Target, azurin from Gammaproteobacteria: MHLQPSRKTLTHAATGVLLMLMSLSAMAACEVQISAPDGLSFDLKELSVERSCGTVKLTFTHTGKLAKNIMGHNWVLSKAADLTGIATDGQKAGLDNDYVKPGDTRVLAFTKIIGGGESTSINFSLEGLRESEYTYFCSFPGHWAIMKGLLKIN

Starting binder, a 92-residue minibinder: SIKELLERKLRAIERIHELLKNNKEITPEIRKELKELIEEVIRIFDDIPDNIDEALEYFRKNYGDVDKDDLRLELKFGKEYWEEMYRKMFGQ

Folding the sequences together gives this model.
């Protein structure tokens, strides 16, 4: 009966895999991914980026199946104090404007509204984002008060 | 329960999507089902504010920090959204 590799060998293999995964995570620290299913939640309640990134690439994926006019999602970044004003003004802007008022200076970054099975990416600058925490939320009607999370800038 | 209301709402929305995606022609039977489903979604938006403190408790437990005044505004705008959809699809 052939014995399995020693614990030293498994430990070194696990260490190697962990370091590779940590490297992928480090690259992803300036490129972040977040998703949302059919429902009222993002898959993550918190995202973290390093201020040294300068610019962050955010990729947002809708993992559900429902159409964007009935279960649409976006990712909108703002100060926590600005969320309600952005969201309520966004209702009037309509789906054609991704439920974000055009020219709203309180909006620090946003994706378009996407439906199930779709993905979208944006780049946004950390320049001028002096706080260590910001809020992200979905501005779709009926989602924004619940569907939110934190962006930490370390 | 608030959980049951939210599950019923999601199931209704899923069924609406199914009917619209899978049927090229909207028969009288499909039209009737769509009407009832959209009315159900609207009723759920009305039912949640009647139990707002229970709803707030549920959302805070399961989703995180939720402001009561924000939740009231969200439910109002969510209802208005589905009422507009009802008007577009069925007139009046």
């Amino acid at each position: 009966m052939h014995l399995q590799p020693s614990r030293k060998t498994l430990t070194h293999a696990a260490t190697g895999v962990l370091l590779m995964l940590m490297s992928l995570s480090a690259m992803a620290a300036c490129e972040v991914q977040i998703s949302a299913p059919d429902g009222l939640s993002f898959d993550l309640k918190e995202l973290s980026v390093e201020r040294s990134c300068g610019t962050v690439k955010l990729t947002f994926t809708h993992t559900g199946k429902l159409a964007k006019n009935i279960m649409g999602h976006n990712w909108v970044l703002s100060k926590a104090a600005d969320l309600t004003g952005i969201a309520t003004d966004g209702q009037k802007a309509g789906l054609d404007n991704d439920y974000v008022k055009p020219g709203d200076t309180r909006v620090l970054a946003f994706t378009k509204i996407i439906g199930g099975g779709e993905s979208t990416s944006i780049n946004f600058s950390l320049e001028g984002l002096r706080e260590s925490e910001y809020t992200y939320f979905c501005s779709f009607p009926g989602h924004w008060a619940i569907m939110k999370g934190l962006l930490k800038i370390n | 329960s608030i959980k049951e209301l939210l599950e019923r709402k999601l199931r209704a929305i899923e069924r609406i999507h199914e009917l619209l995606k899978n049927n090229k022609e909207i028969t009288p039977e499909i039209r009737k089902e769509l009407k009832e489903l959209i009315e159900e979604v609207i009723r759920i938006f009305d039912d949640i504010p009647d139990n707002i403190d229970e709803a707030l408790e549920y959302f805070r437990k399961n989703y995180g920090d939720v402001d009561k005044d924000d939740l009231r505004l969200e439910l109002k705008f969510g209802k208005e959204y589905w009422e507009e959809m009802y008007r577009k699809m069925f007139g009046q």

The site on azurin is mostly loops. Binder helix 4 lies against the target's Phe140 to Ile146 loop and its helical residues Thr84, Thr88 and Gln91. Binder helix 3 reaches target Leu40, Ser41 and Ile146, while helix 1 meets the target loop from Lys65 to Ile70.

All structures and binding effects here are computational predictions, with no experimental measurements behind them. Each variant is made from the baseline, the best design so far, and compared with it.

Q: What does Leu10His + Asp70Trp do?

A: The model finds this variant much less likely to bind and cannot place it reliably. In the baseline, binder Leu10 grazes target Asp38, Leu66 and Met71, while binder Asp70 hydrogen-bonds to target Thr84 and rests against Trp144. A bulky tryptophan may crowd that spot, though the histidine could also be responsible.

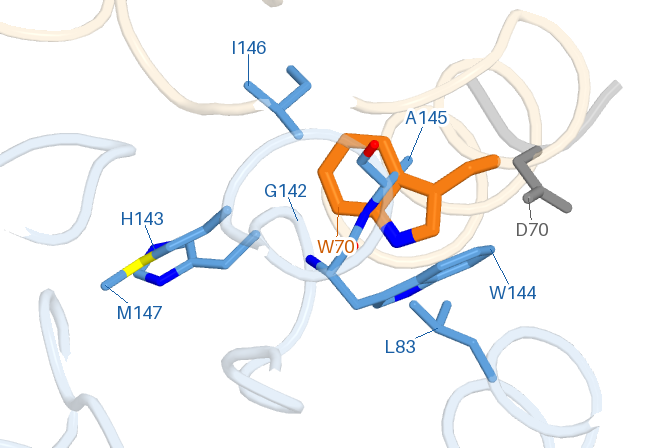
Asp70Trp overlaid on the baseline's pose near target Leu83 and Gly142 to Met147, with the old side chain gray, the new one orange and target residues blue. Dashes in these pictures mark polar contacts in a single prediction; the text goes by what most predictions agree on, which may be fewer bonds.

Q: How does Phe59Val + Val66Met fare?

A: Binding is predicted to be much less likely, and no dependable pose emerges. Binder Phe59, in helix 3, had rested on target Ile146, and binder loop residue Val66 had brushed target Ala145 and Lys148. Valine may be too short to replace the ring, or methionine too long for the loop.

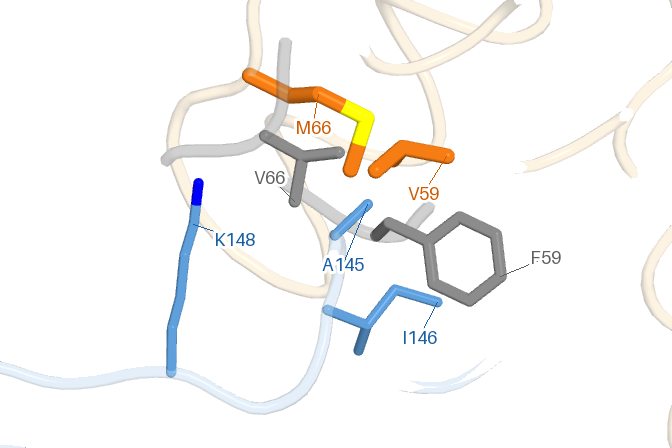
Phe59Val + Val66Met with target Ala145, Ile146 and Lys148.

Q: What about Phe59Trp alone?

A: By the model, it is much less likely to bind. The tryptophan still meets target Ile146, but binder Asp65 loses its backbone hydrogen bond to target Lys148, and contacts with target Leu40 and Thr84 go too. Despite a new bond from binder Glu74 to the target's His143 backbone, the larger ring seems to unsettle its neighbors.

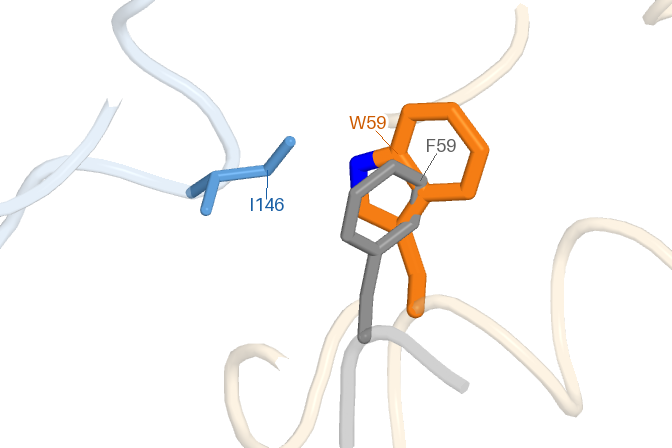
Phe59Trp with target Ile146.

Q: What happens with Glu74Arg, in helix 4?

A: The predicted chance of binding falls sharply, leaving no trustworthy pose. Binder Glu74 had nestled against target Gly142 to Ile146, hydrogen-bonding to the backbone of Trp144 and Ala145. A carboxylate can accept bonds from backbone NH groups, a job for which the longer, positive arginine is probably unsuited.

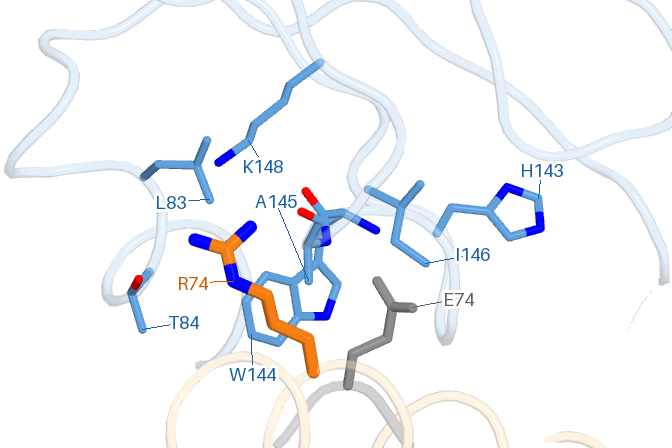
Glu74Arg overlaid on the baseline's pose near target Leu83, Thr84, His143 to Ile146 and Lys148.

Q: What is the effect of Val66Ala?

A: The model rates it less likely to bind. Binder residue 66 now skims target Ala145 and Ile146 instead of Ala145 and Lys148. Hydrogen bonds appear to target Lys45 and His143, but binder Asp65 loses its bond to Lys148 and binder Glu74 leaves Ile146. Valine may help hold this binder loop in shape.

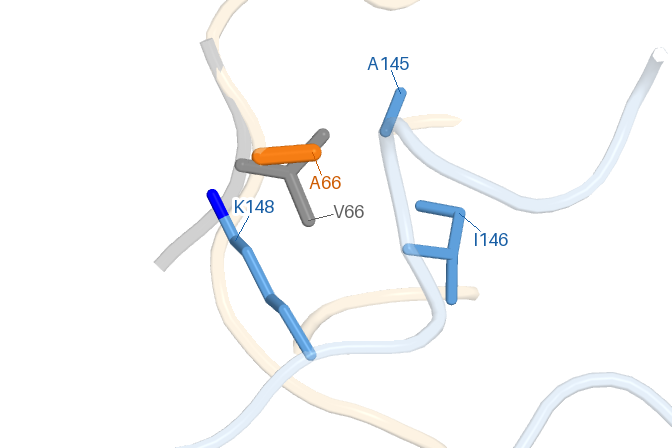
Val66Ala with target Ala145, Ile146 and Lys148.

Q: And Asn62Gln, in helix 3?

A: This variant is less likely to bind, by the model. Binder Asn62 has no lasting contact, and the longer glutamine only grazes target Lys45. Binder Phe77 gains a backbone hydrogen bond to target Gln91 while binder Tyr63 leaves target Leu40, a trade that does not clearly explain the decline.

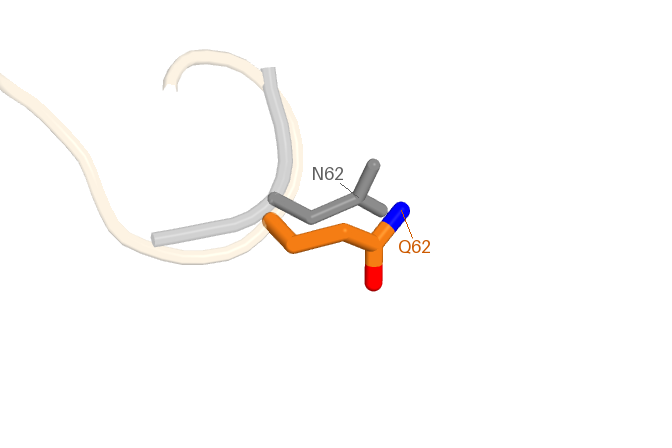
The binder's Asn62Gln edit, with no target residue near enough to draw.

Q: What does Glu14Lys + Met85Lys do?

A: The model finds it more likely to bind, and it becomes the baseline. Binder Lys14 lies against target Leu66 as the glutamate did. Binder Met85 had rested on target Ile70, whereas the lysine only brushes Asn69 and Ile70. Binder Phe77 gains a backbone bond to target Gln91, while contacts from binder Asp70 to target Thr84 and binder Glu74 to target Ile146 weaken. Polar side chains may suit these edge positions, but neither edit can be credited alone.

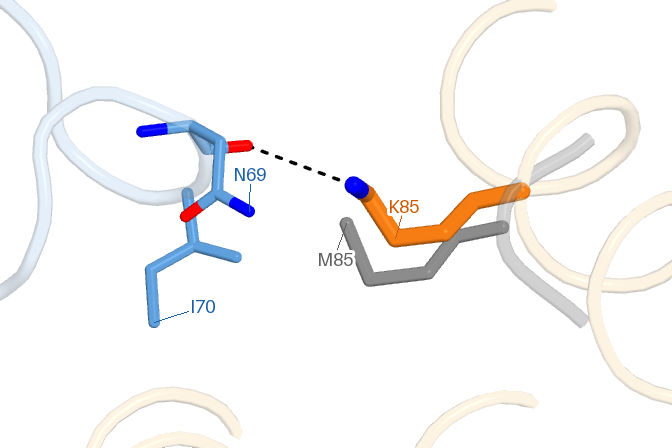
Met85Lys with target Asn69 and Ile70.

Q: How does Leu10Met, in helix 1, compare?

A: It is about as likely to bind, by the model, so the baseline stays. The flexible methionine settles on target Met71, which leucine only grazed, and binder Tyr63 adds a backbone bond to target Lys45. The extra contact brings no evident benefit.

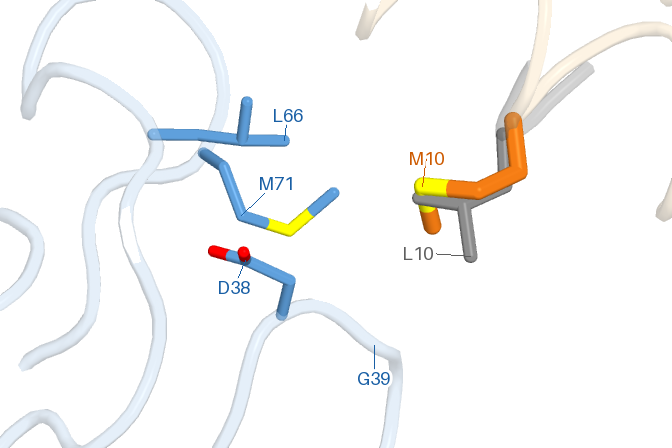
Leu10Met with target Asp38, Gly39, Leu66 and Met71.

Q: What comes of Lys14Val + Lys85Ser?

A: Binding becomes much less likely in the prediction. Binder Val14 still touches target Leu66, but Ser85 loses its predecessor's light contact with target Asn69 and Ile70. The backbone bond from binder Phe77 to target Gln91 also goes. Both replacements are shorter, uncharged and poorer helix formers than lysine, any of which could matter.

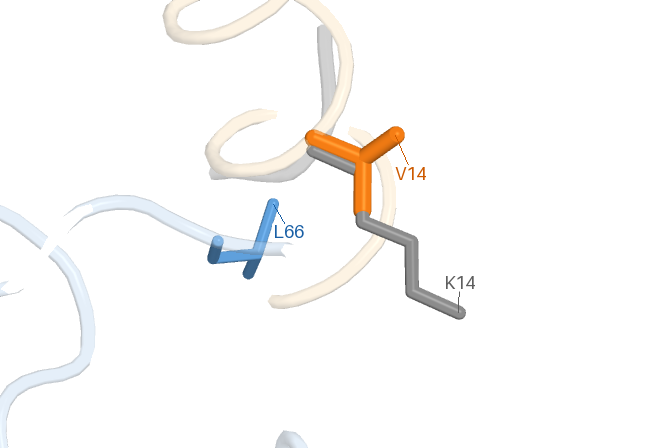
Lys14Val with target Leu66.

Q: What about Leu10Phe + Ile13Val?

A: The model judges this pair less likely to bind. Binder Phe10 rests on target Met71, and Val13 keeps the contact with target Ile70. The contacts offer no clear cause, though valine may cover Ile70 less fully or the ring may fit awkwardly.

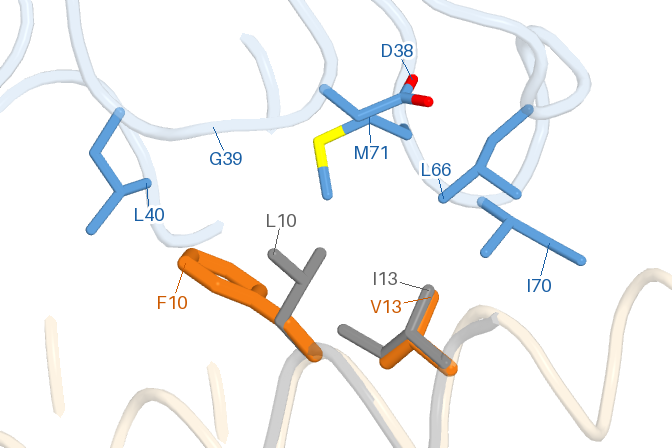
Leu10Phe + Ile13Val with target Asp38 to Leu40, Leu66, Ile70 and Met71.

Q: How does Glu74Pro + Lys85Gly fare?

A: It is far less likely to bind, by the model, which finds no reliable pose. In this baseline, binder Glu74 lies along target Gly142 to Ala145 and bonds to the His143 backbone, while binder Lys85 brushes target Asn69 and Ile70. Proline removes the carboxylate, and both new residues could destabilize helix 4.

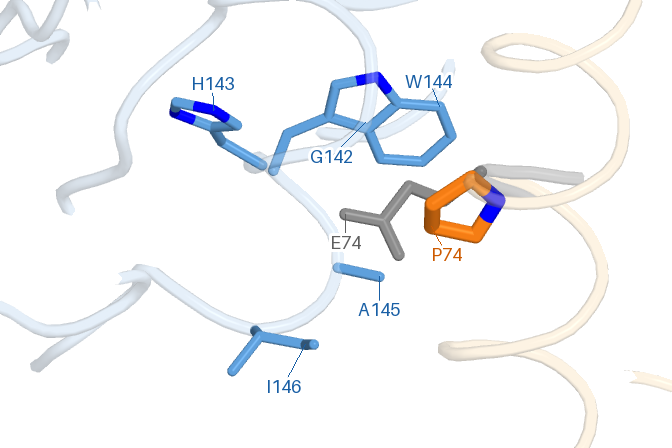
Glu74Pro with target Gly142 to Ile146.

Q: What happens with Phe59Gly + Leu71Phe?

A: The modelled likelihood of binding drops steeply. Both binder positions had touched target Ile146, and now only Phe71 does. New contacts with target Lys45, Thr84 and Ala145 do not compensate. A ring at 71 apparently cannot replace the one at 59, and glycine may also loosen helix 3.

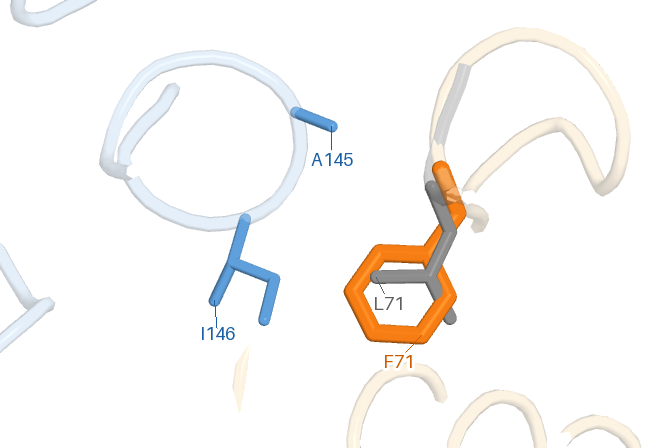
Leu71Phe with target Ala145 and Ile146.

Q: What does Lys14Leu do?

A: The model makes it much less likely to bind and settles on no convincing pose. Binder Lys14 had lain against target Leu66, so leucine might seem a natural partner. The result suggests that this position needs a polar tip or an unbranched stem.

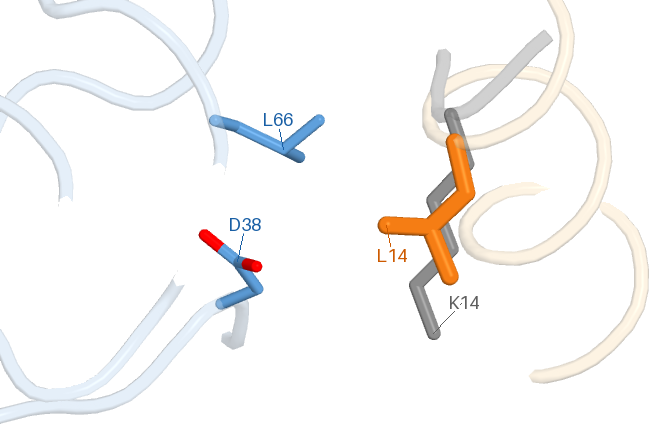
Lys14Leu with target Asp38 and Leu66.

Q: And Lys14Gln?

A: The predicted likelihood of binding is essentially unchanged, and the baseline keeps lysine. Binder Gln14 preserves the contact with target Leu66. Positive charge therefore seems unnecessary here, provided the side chain is long and polar.

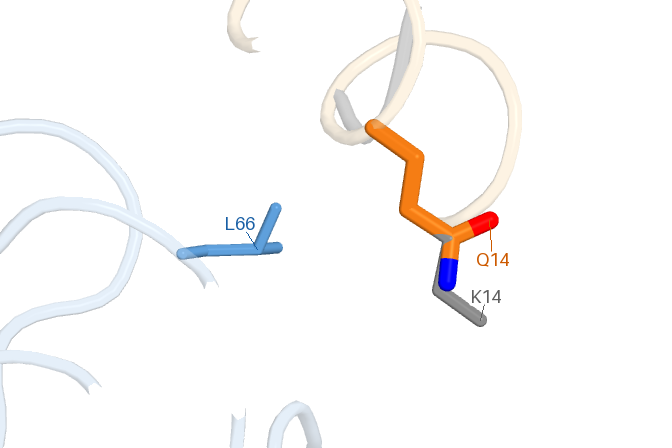
Lys14Gln with target Leu66.

Q: What is the effect of Asp67Ser, in the loop before helix 4?

A: By the model, the binder is less likely to bind. Neither side chain makes lasting contact with azurin, and binder Val66 even gains contact with target Ala145. The cause may lie within the binder, where aspartate could stabilize the start of the helix.

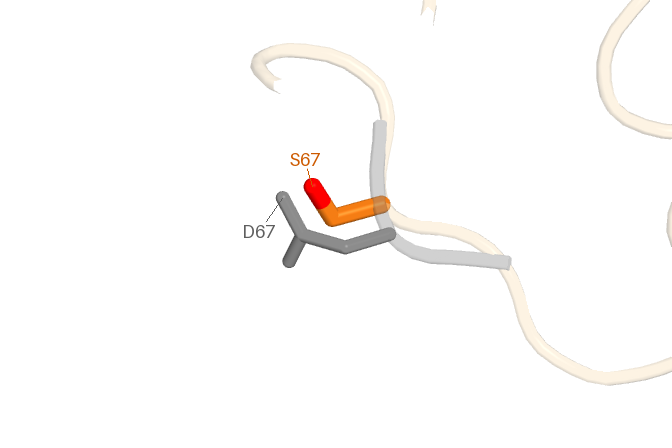
The binder's Asp67Ser edit, with no target residue near enough to draw.

Q: How does Phe77Asp, in helix 4, compare?

A: This variant is more likely to bind, by the model, and is carried forward. Binder Phe77 lay on target Thr88 and Gln91, with a backbone bond to the latter. Aspartate keeps only the side contact with Gln91 but hydrogen-bonds to target Trp144, plausibly through the indole NH. Binder Glu74 also regains target Ile146 and bonds to its backbone. A well-placed polar bond seems worth more here than the ring's bulk.

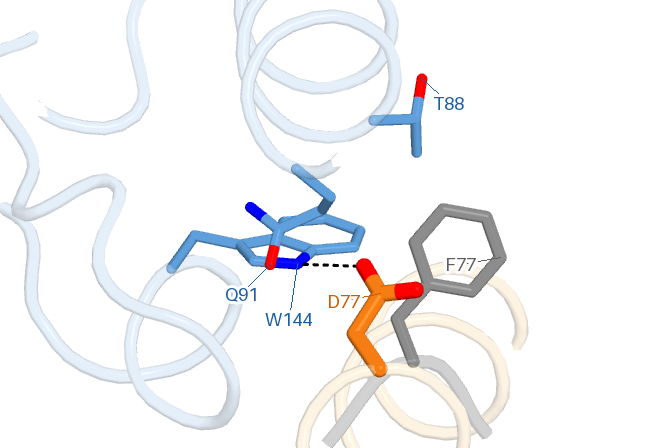
Phe77Asp with target Thr88, Gln91 and Trp144.

Q: What comes of Asn62Ala + Tyr81Arg?

A: The model considers binding much less likely. Binder residue 62 loses a faint contact with target Lys45. Binder Arg81, like the tyrosine, bonds to the target's Asn69 backbone and touches Phe140 and Pro141. An aromatic ring may suit that nonpolar patch better, but these similar contacts leave the cause unresolved.

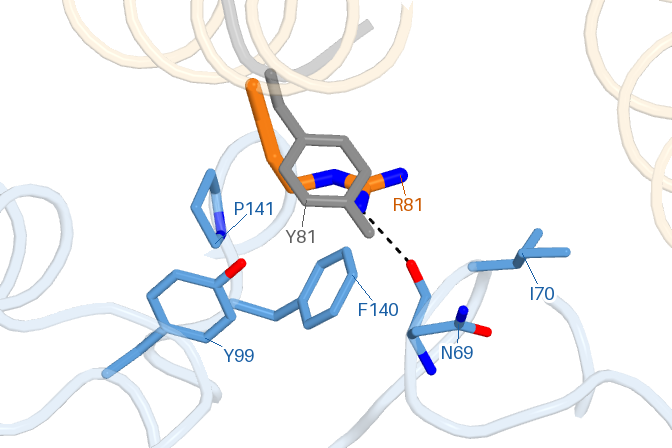
Tyr81Arg with target Asn69, Ile70, Tyr99, Phe140 and Pro141.

Q: What does Ile13Phe + Glu74Asp do?

A: Binding is more likely, by the model, and both edits enter the baseline. Binder Phe13 covers target Met71 as well as Ile70. Binder Asp74 gives up target Ile146 but bonds to the backbone of all four residues from Gly142 to Ala145, with a further bond to Trp144. Binder Asp77 gains target Pro141 and binder Tyr81 gains target Asn69 and Tyr99, while binder Lys14 leaves target Leu66. The shorter acid may draw helix 4 closer, though the larger ring could contribute too.

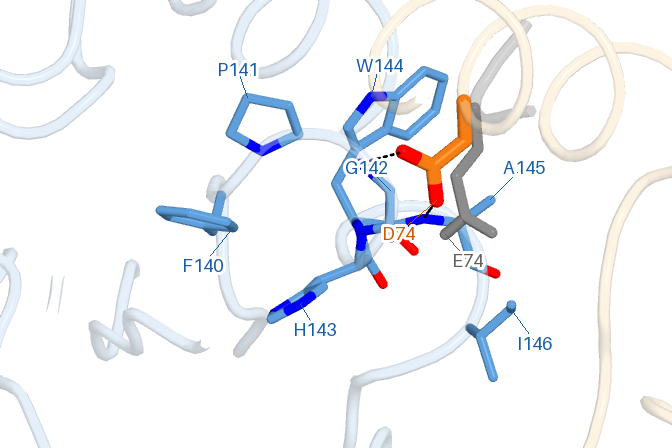
Glu74Asp with target Phe140 to Ile146.

The best design overall carries Ile13Phe + Glu14Lys + Glu74Asp + Phe77Asp + Met85Lys. The model finds it far more likely to bind than the starting binder and is confident of its interface.

Final sequence: SIKELLERKLRAFKRIHELLKNNKEITPEIRKELKELIEEVIRIFDDIPDNIDEALEYFRKNYGDVDKDDLRLDLKDGKEYWEEKYRKMFGQ

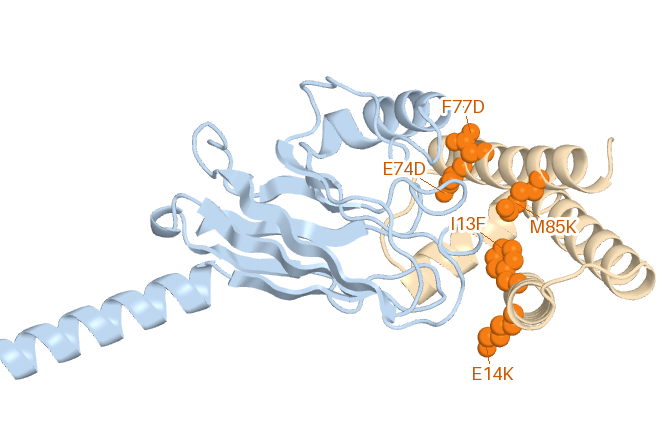
The final complex, with azurin pale blue, the binder pale orange and side chains that differ from the start as orange spheres.

The predictions favor a binder that grips the target's Gly142 to Ala145 loop with acidic side chains. Aspartate at binder position 74 bonds to that backbone, aspartate at 77 to target Trp144, and aspartate at 70 to nearby target Thr84.

Around this polar center, they favor nonpolar cover: binder Phe59, Tyr63 and Leu71 on target Ile146, binder Tyr81 on target Phe140 and Pro141, and binder Phe13 and Trp82 on target Ile70. Binder His17, never edited, bonds to the target backbone at Lys65 and Ala67. At the edges, lysine or glutamine suits binder position 14, and the favored design has lysine at 85.

The predictions argue against arginine at binder position 74, tryptophan at 59, leucine at 14 and, with evidence only from paired edits, proline or glycine in the contacting helices. They also favor keeping binder Asn62, Val66 and Asp67, although these make little or no contact with azurin.